# Substitutions in a minibinder against a Roadblock/LAMTOR2 domain-containing protein

A tryptophan near the N terminus marks the site on the target, a Roadblock/LAMTOR2 domain-containing protein. It shares a helix with an arginine and several aliphatic residues, and the site extends onto a largely nonpolar loop and strand.

Target sequence: MLNHNWRLILTENISELTNLLRKLEADNSDVQGSAIVSVQGLPICSALSKNVNDGIVSAMSAAILSVSERAVQELARGELKRILIEGVEGLIILSQAGNNAILATLTKPNPSLGMVFLNIANVSEQIADLLD

Starting binder: GEEERLRKQRKFLGVMPIAGAYQVLKLMERAAEEGMSEAEIRREADEIWERVAPAIRQKLASAPDLPEAVATVKRIFDQFVEESIEELREARQ

Backbone model:
Amino acid sequence: MLNHNWRLILTENISELTNLLRKLEADNSDVQGSAIVSVQGLPICSALSKNVNDGIVSAMSAAILSVSERAVQELARGELKRILIEGVEGLIILSQAGNNAILATLTKPNPSLGMVFLNIANVSEQIADLLD
Amino acid sequence: GEEERLRKQRKFLGVMPIAGAYQVLKLMERAAEEGMSEAEIRREADEIWERVAPAIRQKLASAPDLPEAVATVKRIFDQFVEESIEELREARQ
């Protein structure tokens, strides 16, 4: 198992995930950045601006998702679907991307939510296909 | 296809080695920009491994030989680090 094939496997998986993030942004003018993070709170890949600390984003995303899953369970709201955090300068949307990953999406203020949600769901499913 | 092959091989590794590899690639970008020594790079790669290793152990907890399963992933990670250092060394020449 210790051969050059593993380097290719690891780098190609990272490249595919990165391309999904780039496509999400390219297809949605409301999307300003995105990241794929592990449910353990570590970055898997990022398409965020250089002044954003992807480690902090990853830890925050995992913590928020964990609390939100408990909240929907405790209040009998079913399974967690999405988390929307509305800031003055835009939205942070956290969505489950399979069992192992979280897709974090940053948008401008007042995005076209229907289109953004649809594209997030599509990308999240593709992430799940790769990482589950 | 290529996507299916990558998916099958990725399932063997799990997500956390991919996260570790991503962190190594980010480290190598910074190393090139800042002129980090190979010793500094290896020290930071060790820190990356320590961050991912607990989740790797948890994922592999049902393995018949847990220490060997973890050691196998560690060898893959270490090989990735050394190959990345070799590429940087060649680029600096």
């Amino acid at each position: 198992m210790l051969n050059h094939n593993w380097r290719l496997i690891l780098t190609e998986n990272i490249s595919e995930l990165t391309n999904l993030l780039r496509k999400l942004e390219a297809d949605n003018s409301d999307v300003q950045g995105s990241a794929i993070v592990s449910v353990q709170g570590l970055p898997i890949c990022s398409a965020l601006s250089k002044n954003v600390n992807d480690g902090i984003v990853s830890a925050m995303s995992a913590a928020i998702l964990s609390v939100s899953e408990r909240a929907v369970q405790e209040l009998a709201r079913g399974e967690l679907k999405r988390i929307l955090i509305e800031g003055v300068e835009g939205l942070i949307i956290l969505s489950q991307a399979g069992n192992n990953a979280i897709l974090a999406t940053l948008t401008k203020p007042n995005p076209s939510l229907g289109m953004v949600f649809l594209n997030i769901a599509n990308v999240s499913e593709q992430i799940a296909d790769l990482l589950d | 296809g290529e996507e299916e092959r990558l998916r099958k091989q990725r399932k063997f590794l799990g997500v956390m080695p991919i996260a570790g590899a991503y962190q190594v690639l980010k480290l190598m970008e910074r190393a090139a920009e800042e002129g980090m020594s190979e010793a500094e790079i290896r020290r930071e790669a060790d820190e990356i491994w320590e961050r991912v290793a607990p989740a790797i152990r948890q994922k592999l907890a049902s393995a018949p030989d847990l220490p060997e399963a973890v050691a196998t992933v560690k060898r893959i990670f270490d090989q990735f680090v050394e190959e990345s250092i070799e590429e940087l060394r060649e680029a600096r020449q």

Binder helix 1 spans the site, helix 2 meets the loop at target Q40 and L42, and helix 3 lies against target W6 and R7. All structures and binding effects described here are computed, and none is measured. Each step substitutes binder residues in the current lead, initially the starting binder, and is judged against it. Substitutions are carried forward only where stated.

1. P17A+E87L is predicted to impair binding. Position 17 in helix 1 only grazes target L10 as either proline or alanine. In helix 3, leucine cannot keep the salt bridge that E87 makes with target R7. The lost charge pair is a plausible cause, although the two substitutions are not separated.

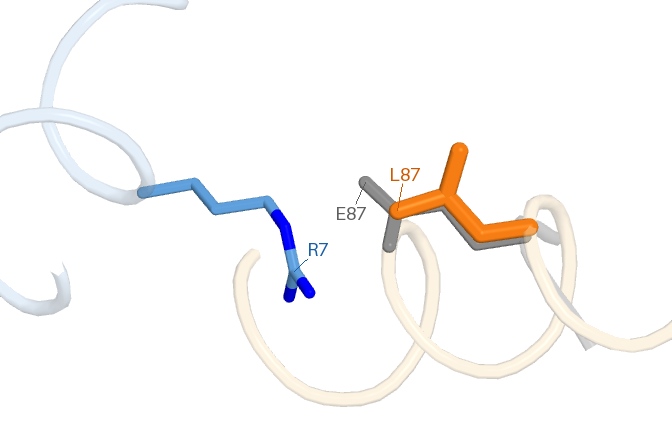
E87L beside target R7, with the old side chain in gray, the new one in orange and the target in blue. The close-ups each come from a single predicted structure, whose polar contacts are dashed; the discussion ignores those that don't recur across predictions.

2. E83Q is predicted to be neutral. The helix 3 glutamate hydrogen-bonds to target H4 and rests against both H4 and R7. Glutamine stays against R7 and bonds to its backbone, so one polar contact may compensate for another.

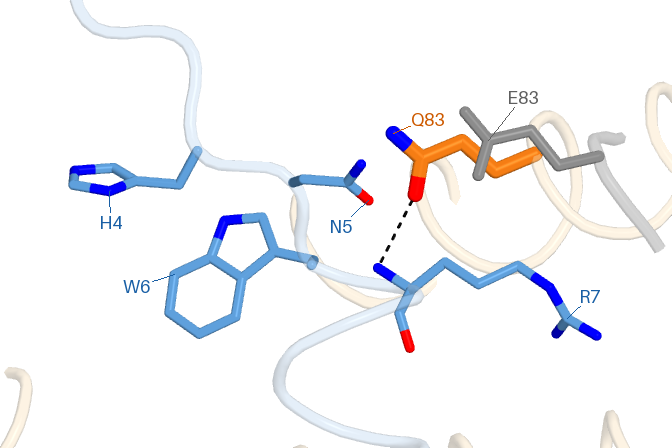
E83Q with target H4, N5, W6 and R7.

3. F80E is predicted to be strongly deleterious. F80 in helix 3 nestles against target R7, L10 and T11 and makes a backbone hydrogen bond with R7. The variant cannot be placed reliably on the target. Glutamate probably offers too little nonpolar surface, and its charge would be costly to bury.

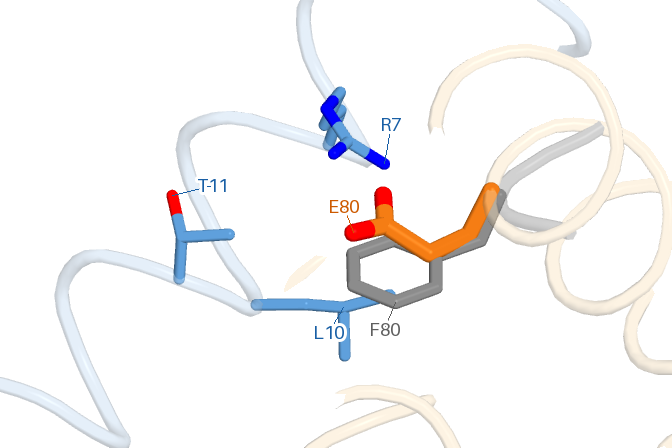
F80E laid onto the earlier design's pose, with target R7, L10 and T11.

4. A21M+K59Q is predicted to impair binding severely. Both alanine and methionine at helix 1 position 21 touch target L10, while position 59 in helix 2 loses a marginal contact with target N100. Binder F80 parts from L10, and S84 loses its hydrogen bond to target R7. Methionine may crowd F80, but K59Q could also contribute.

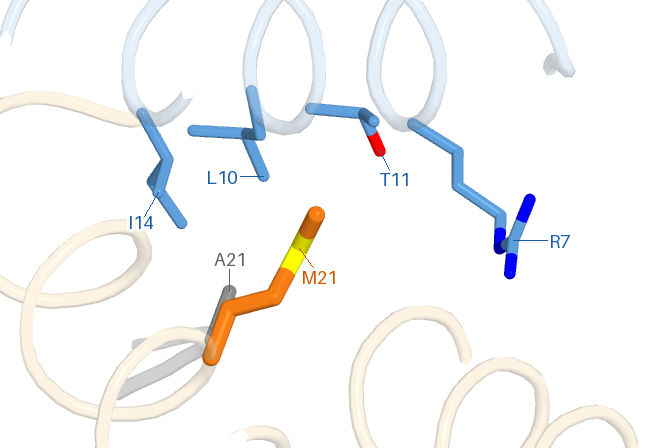
A21M with target R7, L10, T11 and I14.

5. For E83Q+E87A, the predicted effect is deleterious. Q83 bonds to the backbone of target H4 and R7, but A87 gives up the salt bridge to R7, and binder S84 also stops bonding to it. Because E83Q alone is neutral, the comparison points to loss of the E87 carboxylate, in agreement with step 1.

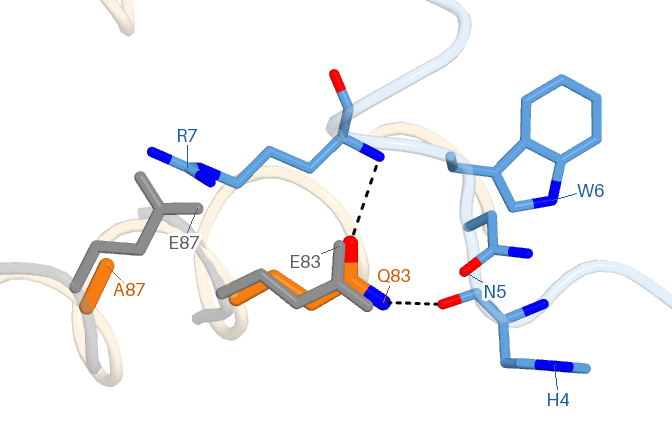
E83Q+E87A with target H4, N5, W6 and R7.

6. R10F+F80Q is predicted to be deleterious. In helix 1, R10 contacts target N13 and L130 and bonds to the L130 backbone, whereas F10 lies against target W6 and L10 in a shifted pose. Q80 only skims the helix that F80 fits closely. Either change could account for the decline.

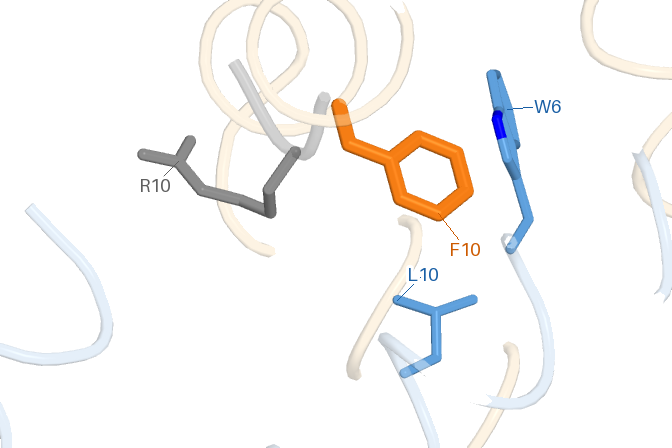
R10F with target W6 and L10, the old binder laid onto the new pose.

7. Q9I is predicted to impair binding greatly. This helix 1 side chain switches from target I9 to W6, while binder F12 loses target W6 and binder L13 loses target L10. The branched, nonpolar isoleucine may compete for the tryptophan and disturb neighbouring packing.

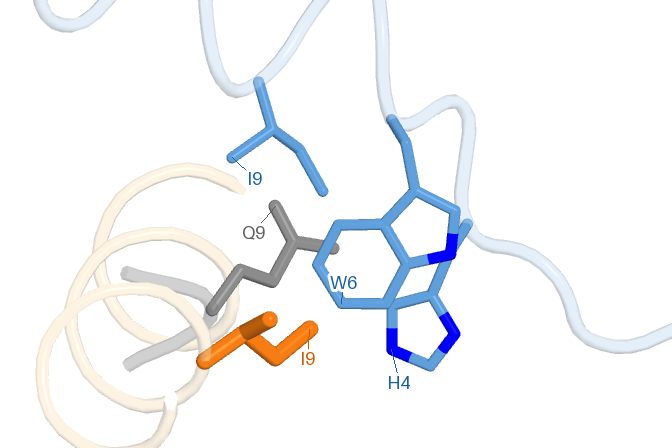
Q9I with target H4, W6 and I9.

8. V15Y is predicted to be deleterious. The helix 1 valine sits among target I44, N100 and L131. Tyrosine reaches target S38 and hydrogen-bonds to Q40 but leaves L131, and binder Q9, F12 and L13 each lose a contact with the target helix. Despite gains elsewhere, the ring seems too bulky here.

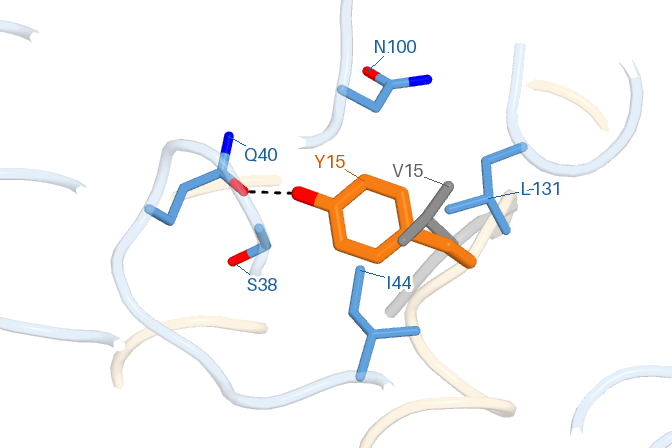
V15Y with target S38, Q40, I44, N100 and L131.

9. V15M is predicted to impair binding as well. Methionine keeps all of valine's partners and adds target S38, yet binder Q9, F12 and L13 suffer the same losses as in step 8. Both results suggest that a larger residue here unseats the preceding part of helix 1.

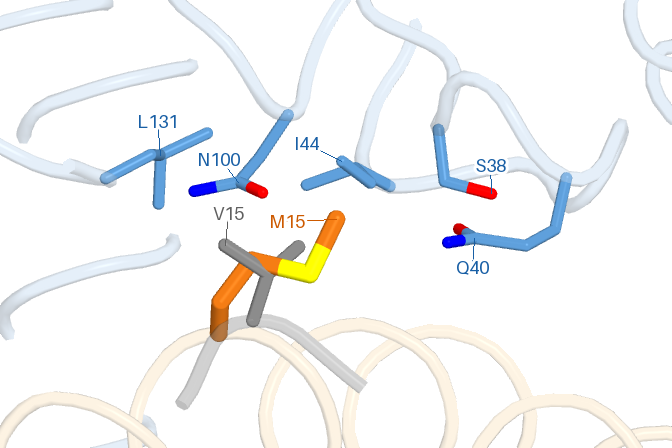
V15M with target S38, Q40, I44, N100 and L131.

10. P17A+I76L is predicted to be strongly beneficial, and the variant becomes the current lead. Position 17 still grazes target L10, and position 76 in helix 3 still rests on target W6. Binder F12 moves from W6 to target Q40, while L13 loses W6 and Q9 loses target I9. Alanine restores a backbone hydrogen-bond donor, and leucine suits a helix better than isoleucine, so better helix geometry may be responsible. Neither substitution is tested alone.

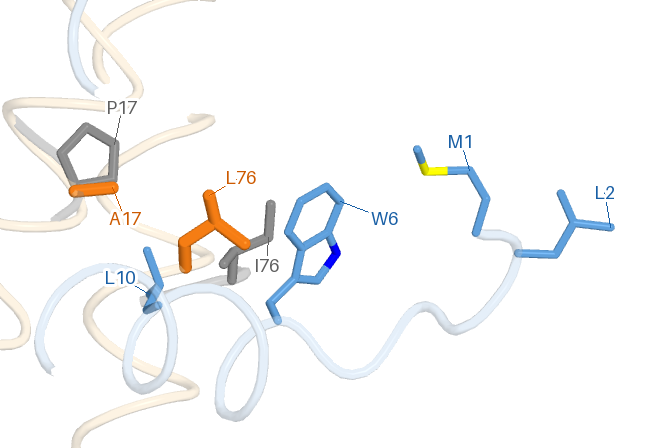
P17A+I76L with target M1, L2, W6 and L10.

11. With F12N, binding is predicted to be severely impaired. The helix 1 phenylalanine lies against target Q40, whereas asparagine merely brushes target N100. A salt bridge from binder E33 to target K50 also disappears. The small amide probably cannot replace the ring's broad packing surface.

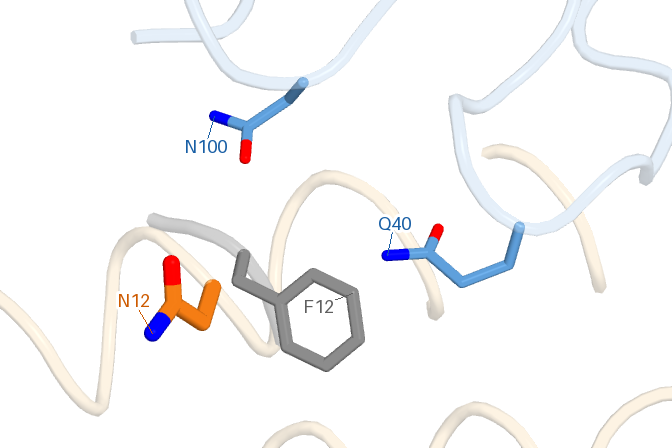
F12N with target Q40 and N100.

12. G1S is predicted to improve binding and joins the current lead. Neither residue at this N-terminal loop position makes a lasting target contact. Elsewhere, binder V52 gains contact with target L42, and the bridge from binder E33 to target K50 is lost. These contacts do not readily explain the gain.

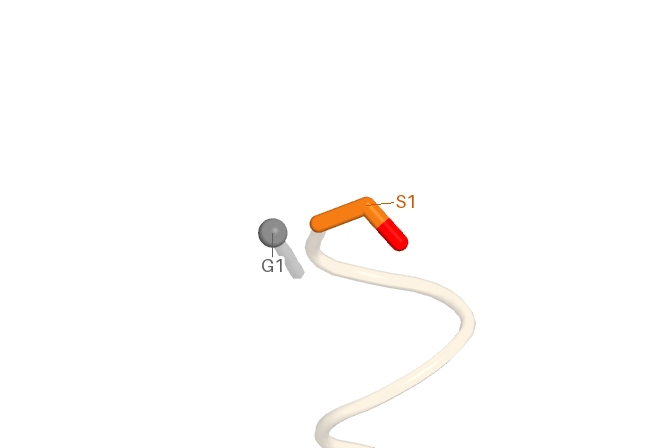
G1S, with no target residue near enough to be drawn.

13. A19L+R51V is predicted to be highly deleterious. Position 19 in helix 1 trades target L42 for I44. In helix 2, valine settles against target Q40 and L42, where arginine hardly reached L42. Binder F12, V15 and M16 lose target Q40, N100 and L42, respectively, suggesting that the new packing displaces a better arrangement.

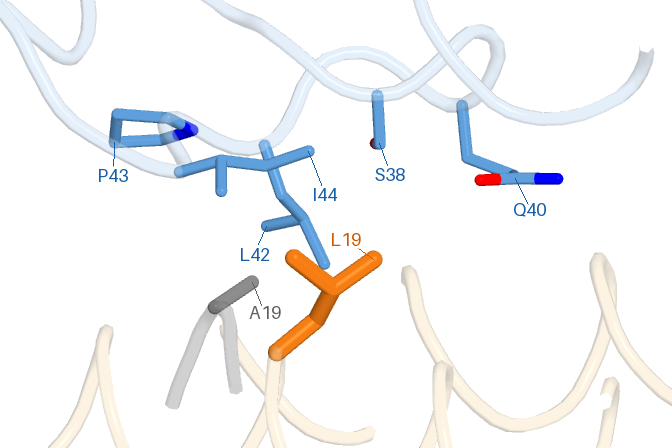
A19L with target S38, Q40, L42, P43 and I44.

14. M16R+Q79A is predicted to impair binding. M16 in helix 1 covers target L42, but arginine only grazes target Q40. Position 79 in helix 3 gains faint contact with target L2 and N3. Binder L6 and Q9 engage the target helix as K11, F12 and V52 lose their partners. A charge may suit the L42 surface poorly, though M16R is not isolated.

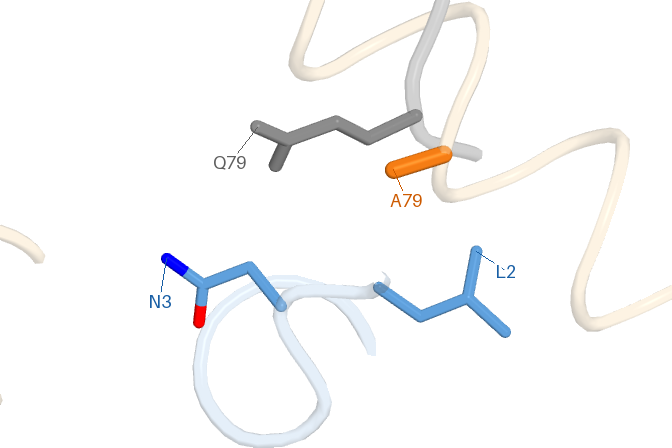
Q79A with target L2 and N3.

15. Y22F+E83P is predicted to leave binding about unchanged. In helix 1, phenylalanine retains the packing against target I14, P43, I44 and C45 without tyrosine's hydrogen bonds to target D54 and the S46 backbone. P83 touches target R7 but forfeits the salt bridge E83 makes in the current lead, and binder F80 loses some contacts. The ring at 22 appears to matter more than its hydroxyl, unless the substitutions offset each other.

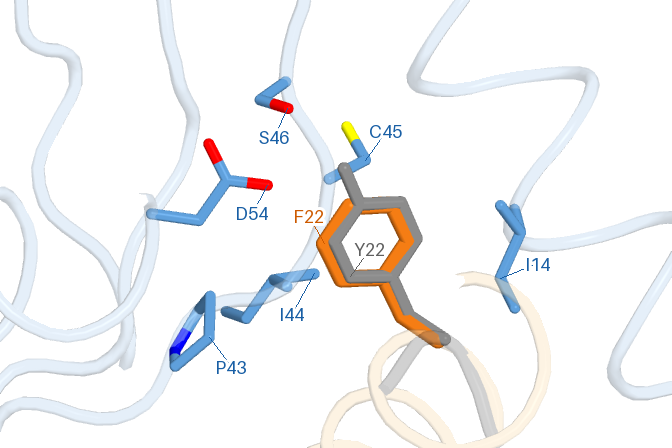
Y22F with target I14, P43, I44, C45, S46 and D54.

16. For F80L+E83W, the prediction is strongly deleterious. Leucine stays against target R7 but loses the backbone hydrogen bond and the packing with target L10 and T11. W83 spreads over target N3, H4, W6 and R7 at the cost of a salt bridge, and binder S84 no longer bonds to R7. The added aromatic surface apparently cannot compensate.

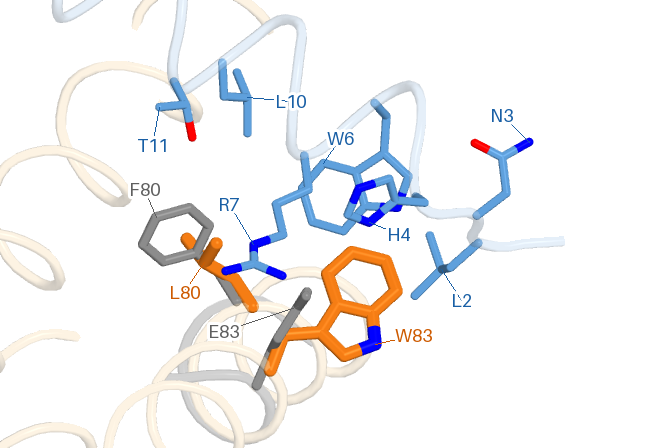
F80L+E83W with target L2, N3, H4, W6, R7, L10 and T11.

17. Q23Y is predicted to impair binding markedly. Both side chains at this helix 1 position meet target P43, but the pose shifts. Binder M16 reaches target W6 and L10, while K11, F12 and V15 lose target D132, Q40 and N100, respectively. Accommodating the rigid ring may force the helix out of position.

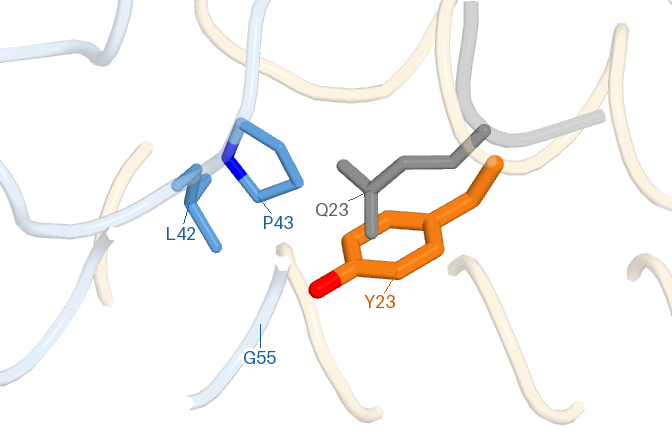
Q23Y with target L42, P43 and G55.

18. V15L+Y22L is predicted to be strongly deleterious. No dependable pose emerges, so the new contacts are unknown. The pair enlarges the residue facing target I44, N100 and L131 and removes the ring lying on target I14, P43, I44 and C45. Both changes could contribute, consistent with steps 8, 9 and 15.

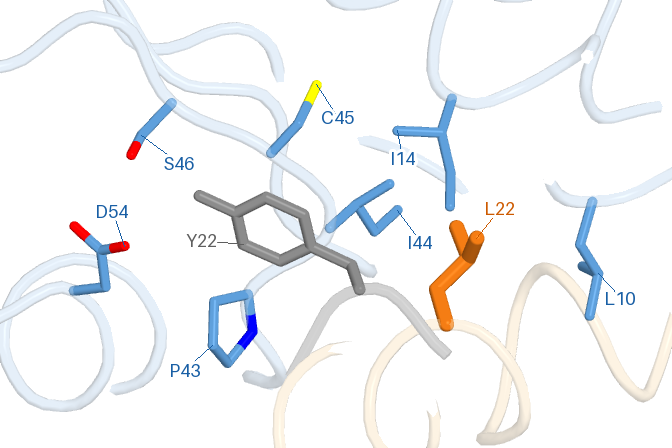
Y22L with target L10, I14, P43, I44, C45, S46 and D54.

The best design overall is that of step 12, which carries G1S+P17A+I76L. It is predicted to bind far better than the starting binder, and its interface is modelled with confidence.

Final binder: SEEERLRKQRKFLGVMAIAGAYQVLKLMERAAEEGMSEAEIRREADEIWERVAPAIRQKLASAPDLPEAVATVKRLFDQFVEESIEELREARQ

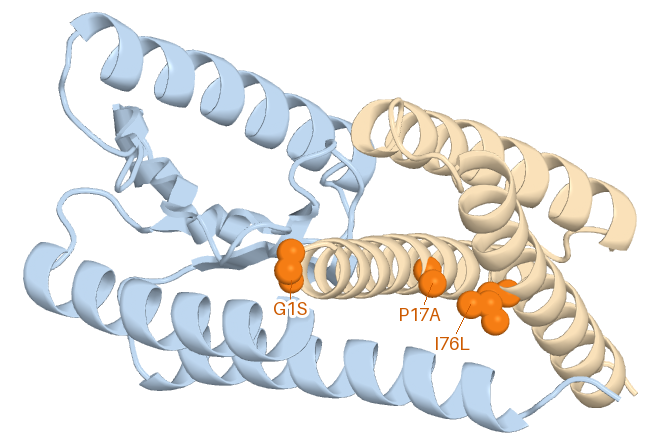
The final complex, with the target in pale blue, the binder in pale orange and side chains that differ from the start as orange spheres.

Along the target helix, the predictions favor an aromatic F80 against target R7, L10 and T11, with an acidic E87 and the hydroxyl of S84 engaging R7. Binder position 83 is more tolerant. L76 on target W6 is favored in combination with alanine in place of proline at 17.

Across the strand and loops, they favor a compact V15 against target I44 and L131, and aromatic rings at binder positions 22, over target P43 to C45, and 12, beside target Q40. Evidence from paired substitutions also supports a nonpolar M16 on target L42 and small residues at binder positions 19 and 21. They disfavor polar replacements for F80, loss of the charge at 87 and added bulk at 15 or 23, where new contacts come at the expense of existing ones.